# Changing an antibody Fv against a HigA antidote protein

The target is an addiction module antidote protein of the HigA family, from Pseudomonadota.

Target sequence: MVKTHGNEFRPDYAVAPGEVLGEELEVRGMTQQELAKRTGLSPNYIVSVVQAKSSITPETALKFERTLGMPADYWLNLESEYQQALPWDYE

Starting Fv, numbered sequentially along each chain: VH: EVQLVESGGGLVQPGGSLRLSCATSGFTSDKDDTSWVRQAPGKGLVWIGEVDYWDDETNYTPSLKDQFTISRDNAKNTLYLQMNSLRAEDTAVYYCTRETYYRVPGLGSGFKYWGQGTLVTVSS VL: DIQMTQSPSSLSASVGDRVTITCRASQDIGIFLNWYQQKPGKAPKLLIYYATNLESGVPSRFSGSGSGTDFTFTISSLQPEDIATYYCQQLDSFPYTFGQGTKLEIK

Predicted structure:
Amino acid sequence: MVKTHGNEFRPDYAVAPGEVLGEELEVRGMTQQELAKRTGLSPNYIVSVVQAKSSITPETALKFERTLGMPADYWLNLESEYQQALPWDYE
Amino acid sequence: EVQLVESGGGLVQPGGSLRLSCATSGFTSDKDDTSWVRQAPGKGLVWIGEVDYWDDETNYTPSLKDQFTISRDNAKNTLYLQMNSLRAEDTAVYYCTRETYYRVPGLGSGFKYWGQGTLVTVSS
Amino acid sequence: DIQMTQSPSSLSASVGDRVTITCRASQDIGIFLNWYQQKPGKAPKLLIYYATNLESGVPSRFSGSGSGTDFTFTISSLQPEDIATYYCQQLDSFPYTFGQGTKLEIK
């Protein structure tokens, strides 16, 4: 569910890290199973991250940085913002 | 025409060493994850390990890691399995096999291509 | 390591019978499970990838289902050429463990 902040009409959303990951893989032409292979992570775990069912850990963020070239703290900040928004089911 | 051909099997004494080769042809070497799998006589399949094409990282069944080393020579399209400190329980047919990635009908992977295997017998 | 347990270890069935083999993973592996057929003296042959997808050229009498920890492989109408040992293999986490196999014979 997309969320908006207060009295501003510009959307300000807490984007699931999995959505960002899914889009990045699509742009690169890389499948989730290829990402799993290159990161050494379980493809079941990668699927769960893309579906927003599992969080990105510091270890995972470092592997994403090594494989995708996107800084680990980028992923961790996305995860932190998303987790803070989870009880936020309306507005 | 896609082929994998194992070679280098034979009789070896306990404690000995042996290097197996897997020659591949008809594949694009750019995207080939190739594994070793063994099967003891009358027993099931055991995945030994692989070499990852993307970064040459190797992954092994942990109980076999100290004994086996997988390497490859891309110029020769050949995968190797170095086996050390061999024991009777290492007697098996050794296969090389290649993981195929699917996009249709759905995304996936599996070990589609296999060699015919090479027999290693560890006996006094 | 993820343990893969197949049931039964062996079975006999008649031509035309429906045959079911199960595979249970020691932890949740999603859909990342494959099925192989191995005939005596031959290398394994991939039949089904990612739980349900038939490999090209595999007859439609073969099917797979399941996710998580419990998976089923079915031959809808057994044929004489289906005598083989069948293996599941998980591809979720290293090491890519196989089940112990199910030996299928024709009565």

All structures and binding effects described here were predicted by computation, not measured.

1. Heavy-chain W54E and Y101W, with light-chain F32Y, left predicted binding about level, and the parent sequence stayed. In CDR-H2, glutamate gave up most of tryptophan's packing against target R38, despite its complementary charge. The larger ring at CDR-H3 position 101 shifted from target Q33 to E34 and K37, while the CDR-L1 tyrosine covered target P43 and N44 as phenylalanine had. Gains and losses may have cancelled.

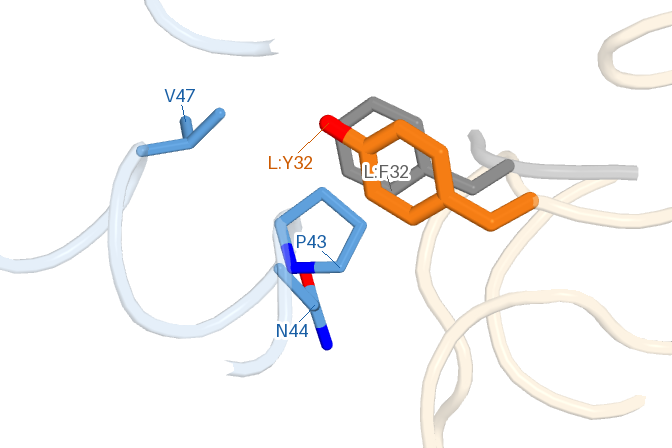
Light-chain F32Y beside target P43, N44 and V47, with the old side chain gray, the new one orange and target residues blue. The close-ups each come from a single predicted structure, whose polar contacts are dashed; the text goes by what most predictions agree on, which may be fewer bonds.

2. Heavy-chain V104G, with light-chain L91I and S93G, ranked higher and became the parent sequence. CDR-H3 position 104 had no lasting target contact before or after. In CDR-L3, position 91 still only grazed target P43, and position 93 lost a faint touch on S42. These contacts did not explain the gain, though the glycines may have let the loops settle differently.

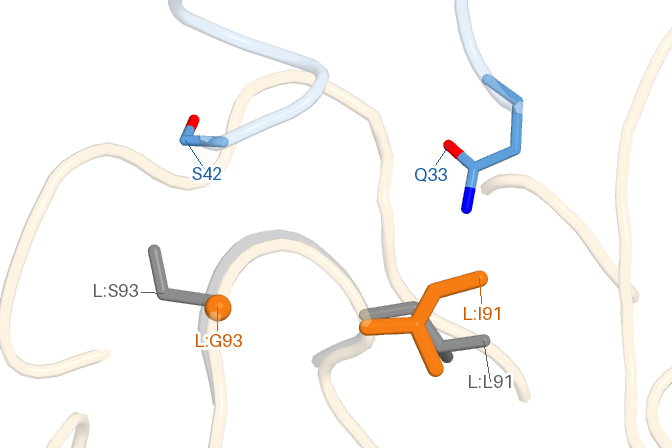
Light-chain L91I and S93G near target Q33 and S42.

3. Heavy-chain R103H, with light-chain G30S and D92N, brought a large predicted loss and was discarded. The mutant could not be placed reliably on the target. In the parent sequence, R103 had formed a salt bridge with target E34, and G30 had brushed N44. D92 had hydrogen-bonded to target S42 and the N44 backbone while packing against P43 and N44. Removing either charge could have mattered.

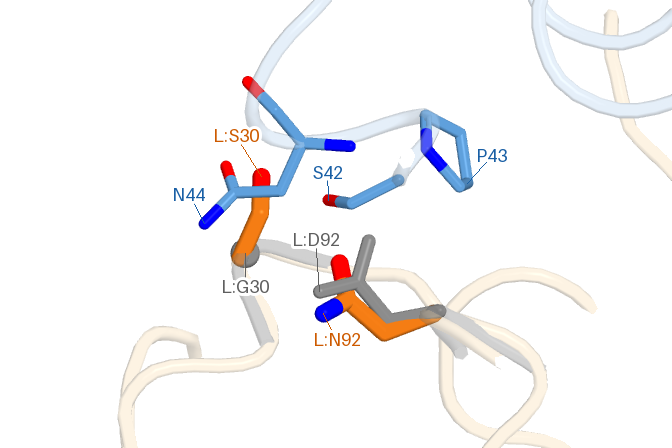
Light-chain D92N and G30S, overlaid on the parent sequence's pose, with target S42, P43 and N44.

4. Light-chain I29R, F32L and D92R were expected to hurt binding greatly and were dropped. Again, no dependable binding arrangement emerged. I29 had only skimmed target N44, but the F32 ring had covered P43, N44 and V47. Leucine offered less flat surface, and arginine at 92 replaced a short hydrogen-bond acceptor with a long, positive donor, plausibly a poor match for a backbone NH.

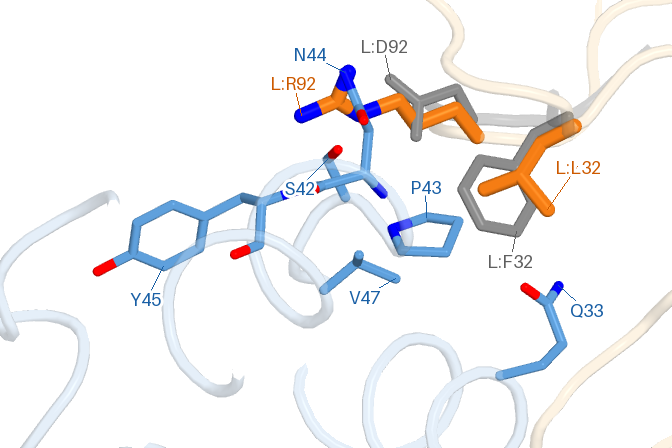
Light-chain D92R and F32L, overlaid on the parent sequence's pose, with target residues including S42, P43, N44 and V47.

5. Heavy-chain E57Q, with light-chain D28T and G30S, ranked far lower, and the parent sequence was kept. This mutant's position on the target was also uncertain. E57 had made no regular contact from CDR-H2, whereas D28 in CDR-L1 had hydrogen-bonded to target N44 through both backbone and side chain. Losing that carboxylate, or the backbone freedom of nearby G30, seemed the likelier cause.

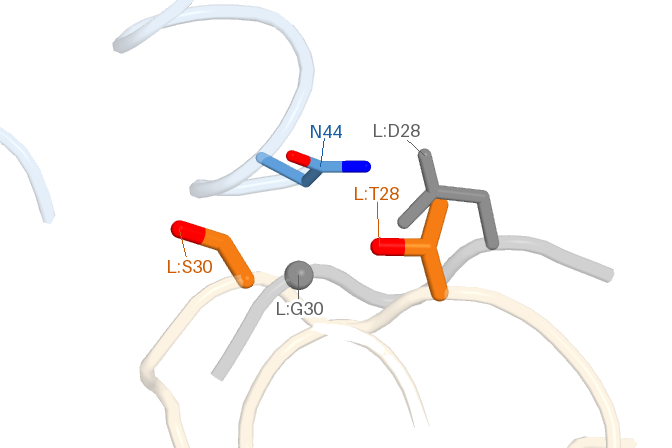
Light-chain D28T and G30S beside target N44.

6. Heavy-chain D33E and Y101K, with light-chain D28S, gave a large predicted loss and were not retained. Lengthening the CDR-H1 acid turned its salt bridge with target K37 into mere packing. Lysine at 101 abandoned the ring's contacts with target Q33 and E34. Serine at 28 still hydrogen-bonded to target N44, but the backbone bond disappeared. Each change weakened a contact, so none could be singled out.

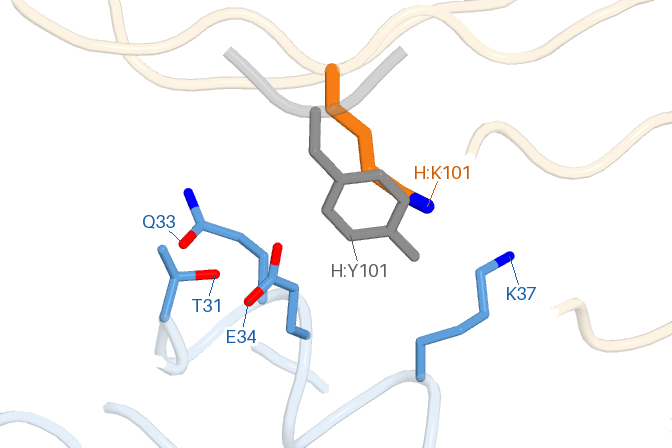
Heavy-chain Y101K with target T31, Q33, E34 and K37.

7. Light-chain I31S and F94Y were expected to help, and both entered the parent sequence. Position 31 remained without a stable target contact, and the new CDR-L3 tyrosine touched target K37 less than phenylalanine had. The additions came elsewhere: heavy-chain Y53 hydrogen-bonded to target E34, heavy-chain Y101 packed against K37, and the light-chain I91 backbone bonded to Q33. This suggested an indirect benefit from a resettled interface.

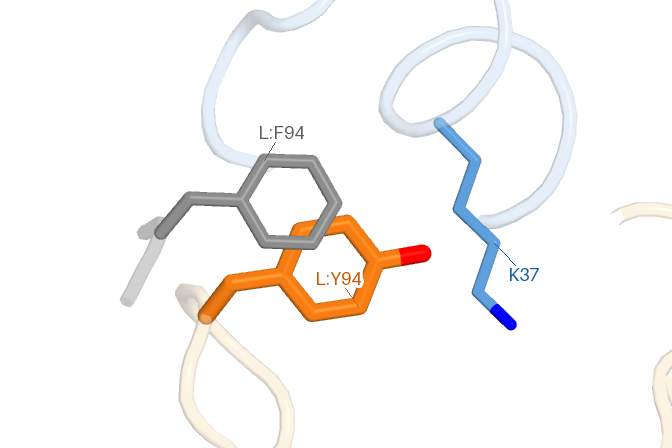
Light-chain F94Y beside target K37.

8. Heavy-chain P105L and light-chain Y96H made no clear predicted difference and were left behind. CDR-H3 position 105 did not engage the target with either residue. Histidine in CDR-L3 lost tyrosine's hydrogen bond to target Q33 and most of its packing against K37, and the light-chain I91 backbone bond to Q33 also vanished. The contacts did not explain why these losses were tolerated.

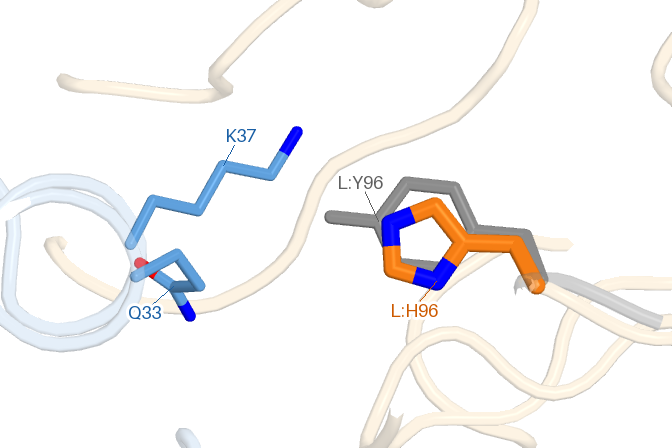
Light-chain Y96H with target Q33 and K37.

9. Heavy-chain S109A and light-chain D92N ranked lower, leaving the parent sequence in place. Alanine in CDR-H3 packed more closely against target Q33. Asparagine kept the hydrogen bond to the target N44 backbone but stopped packing against P43. Light-chain D28 also lost its bond to target N44, and light-chain Y96 let go of Q33 and K37. Even a similarly shaped amide may have been an imperfect substitute for the acid.

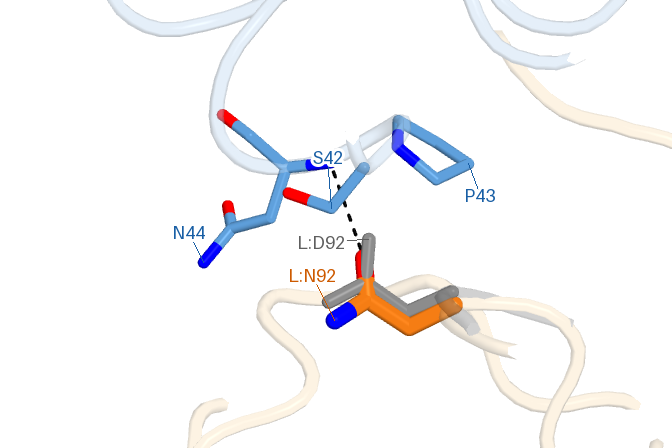
Light-chain D92N with target S42, P43 and N44.

10. Light-chain D28I, F32W and D92E produced a large predicted loss and were set aside. No trustworthy complex was obtained. All had altered residues contacting the target's P43–N44 patch. Isoleucine could not supply D28's side-chain hydrogen bond, tryptophan enlarged the ring, and glutamate kept D92's charge but extended its reach. The patch may have needed exact size as well as suitable chemistry.

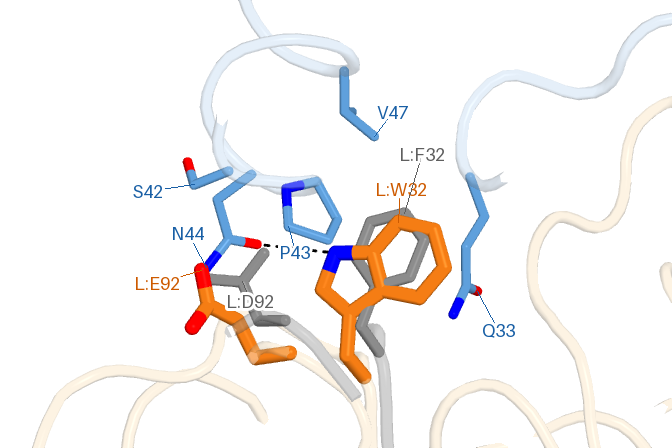
Light-chain F32W and D92E with target Q33, S42, P43, N44 and V47.

11. Heavy-chain E99D, with light-chain G30Y and I91T, ranked much lower and was not carried forward. The shorter CDR-H3 acid kept its salt bridge with target K37, and threonine kept the backbone bond to Q33. Tyrosine at 30 added packing against target N44 and V47 and a hydrogen bond to Q51. However, light-chain D28 and Y96 lost their bonds to target N44 and Q33, respectively, so the new ring may have displaced more useful contacts.

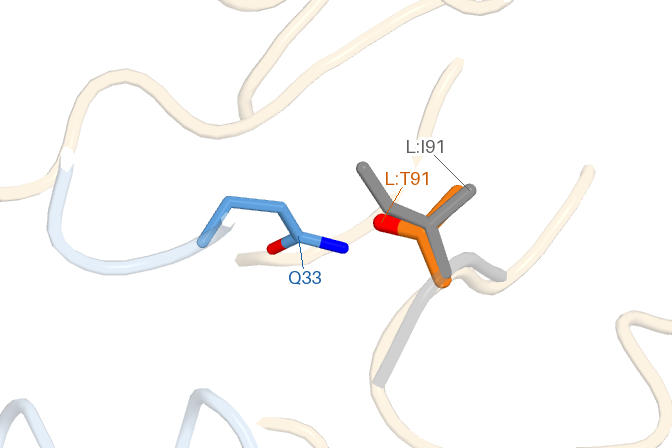
Light-chain I91T beside target Q33.

12. Heavy-chain E50S and R103S, with light-chain T52D, yielded a predicted gain and became the parent sequence. CDR-H2 position 50 surrendered its salt bridge with target K37. R103 had already lost its steady contact, serine there only brushed target T31, and CDR-L2 position 52 still had no persistent contact. Light-chain Y94 now packed against and hydrogen-bonded to target K37, while light-chain Y96 stopped packing there. With other acids still pairing with that lysine, E50 may have been dispensable.

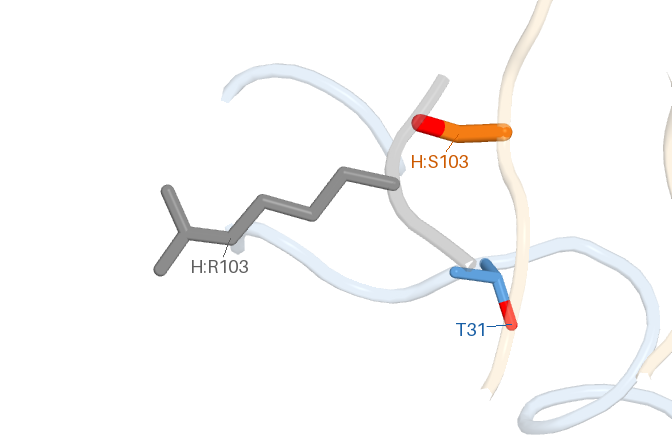
Heavy-chain R103S near target T31.

13. Heavy-chain S109G and light-chain Y96A were expected to hurt badly, so the parent sequence stood. Glycine lost most of serine's packing against target Q33, and alanine removed tyrosine's hydrogen bonds to Q33 and K37. Heavy-chain Y53 lost contacts with target E34 and R38, and heavy-chain Y101 left T31. Light-chain D92 gained contacts with target S42 and N44, apparently too little to offset trimming the side chains around Q33.

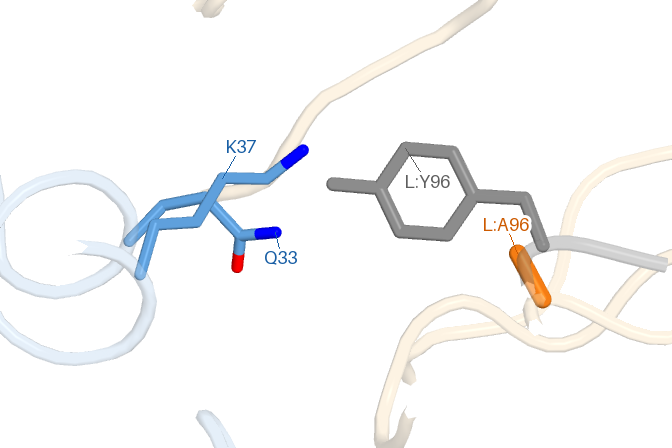
Light-chain Y96A with target Q33 and K37.

14. Heavy-chain D33S, with light-chain I91L and Y96E, gave a predicted loss and was passed over. The salt bridge to target K37 moved from position 33 to the new glutamate at 96, at the cost of tyrosine's hydrogen bonds to Q33 and K37. Leucine preserved the backbone bond to target Q33, but light-chain D92 stopped packing against P43. Where the acid sat seemed to matter, beyond simply having a charge pair.

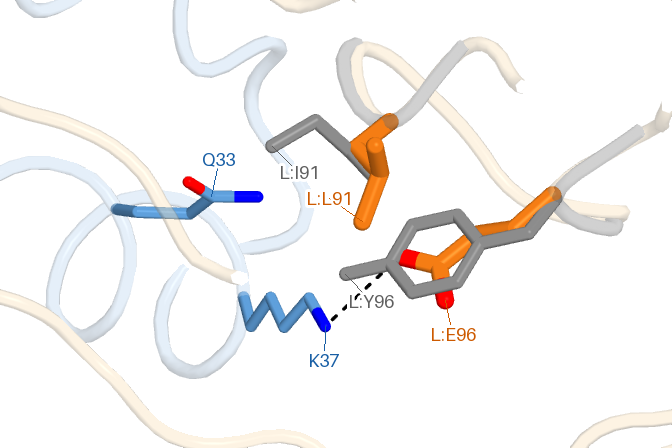
Light-chain Y96E and I91L with target Q33 and K37.

15. Heavy-chain Y53D and S109G ranked far lower and were not adopted. The CDR-H2 tyrosine had packed against target E34 and hydrogen-bonded to E34 and R38. Aspartate did neither, perhaps being too short or repelled by E34. Glycine lost contact with target Q33, as did the hydrogen bonds from light-chain I91 and Y96. Heavy-chain Y101 again left target T31.

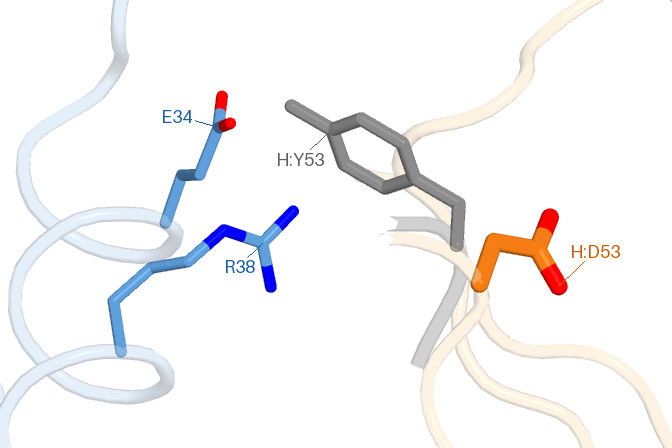
Heavy-chain Y53D with target E34 and R38.

Mutant 12 was the best design overall, ranking far above the start with a confidently predicted interface. It carried heavy-chain E50S, R103S and V104G, and light-chain I31S, T52D, L91I, S93G and F94Y.

Final sequence: VH: EVQLVESGGGLVQPGGSLRLSCATSGFTSDKDDTSWVRQAPGKGLVWIGSVDYWDDETNYTPSLKDQFTISRDNAKNTLYLQMNSLRAEDTAVYYCTRETYYSGPGLGSGFKYWGQGTLVTVSS VL: DIQMTQSPSSLSASVGDRVTITCRASQDIGSFLNWYQQKPGKAPKLLIYYADNLESGVPSRFSGSGSGTDFTFTISSLQPEDIATYYCQQIDGYPYTFGQGTKLEIK

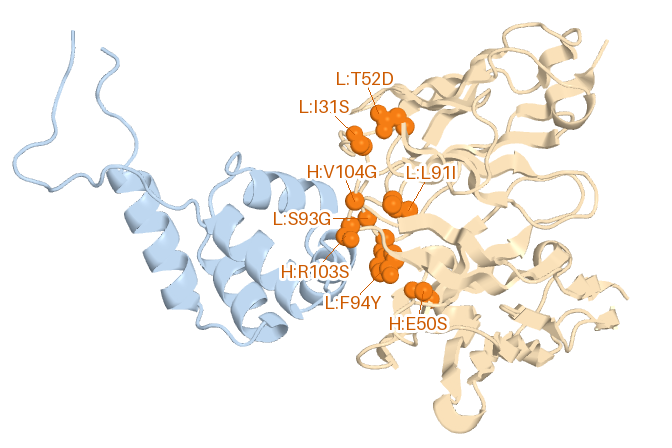
The whole final complex, with the target pale blue, the Fv pale orange and side chains that differ from the start as orange spheres.

The predictions favored surrounding the target's helical K37 with acids at heavy-chain D33 and E99 and aromatic rings at heavy-chain W54 and Y101 and light-chain Y94 and Y96. Heavy-chain Y53 offered a ring and hydroxyl to target E34 and R38. Target Q33 was met by heavy-chain Y101 and S109, light-chain Y96 and the light-chain I91 backbone. The P43–N44–V47 patch suited phenylalanine or tyrosine at light-chain 32 and aspartate at light-chain 92.

Every mutant that replaced heavy-chain D33 or S109, or light-chain D28, G30 or D92, ranked lower, although changes always came in groups and D28 was not among the final contacts. Mutants with non-aromatic residues at heavy-chain 53 or 101, or light-chain 32 or 96, also fell. The predictions therefore favored preserving these acids, rings and small residues, and making changes mainly at weakly contacting positions around them.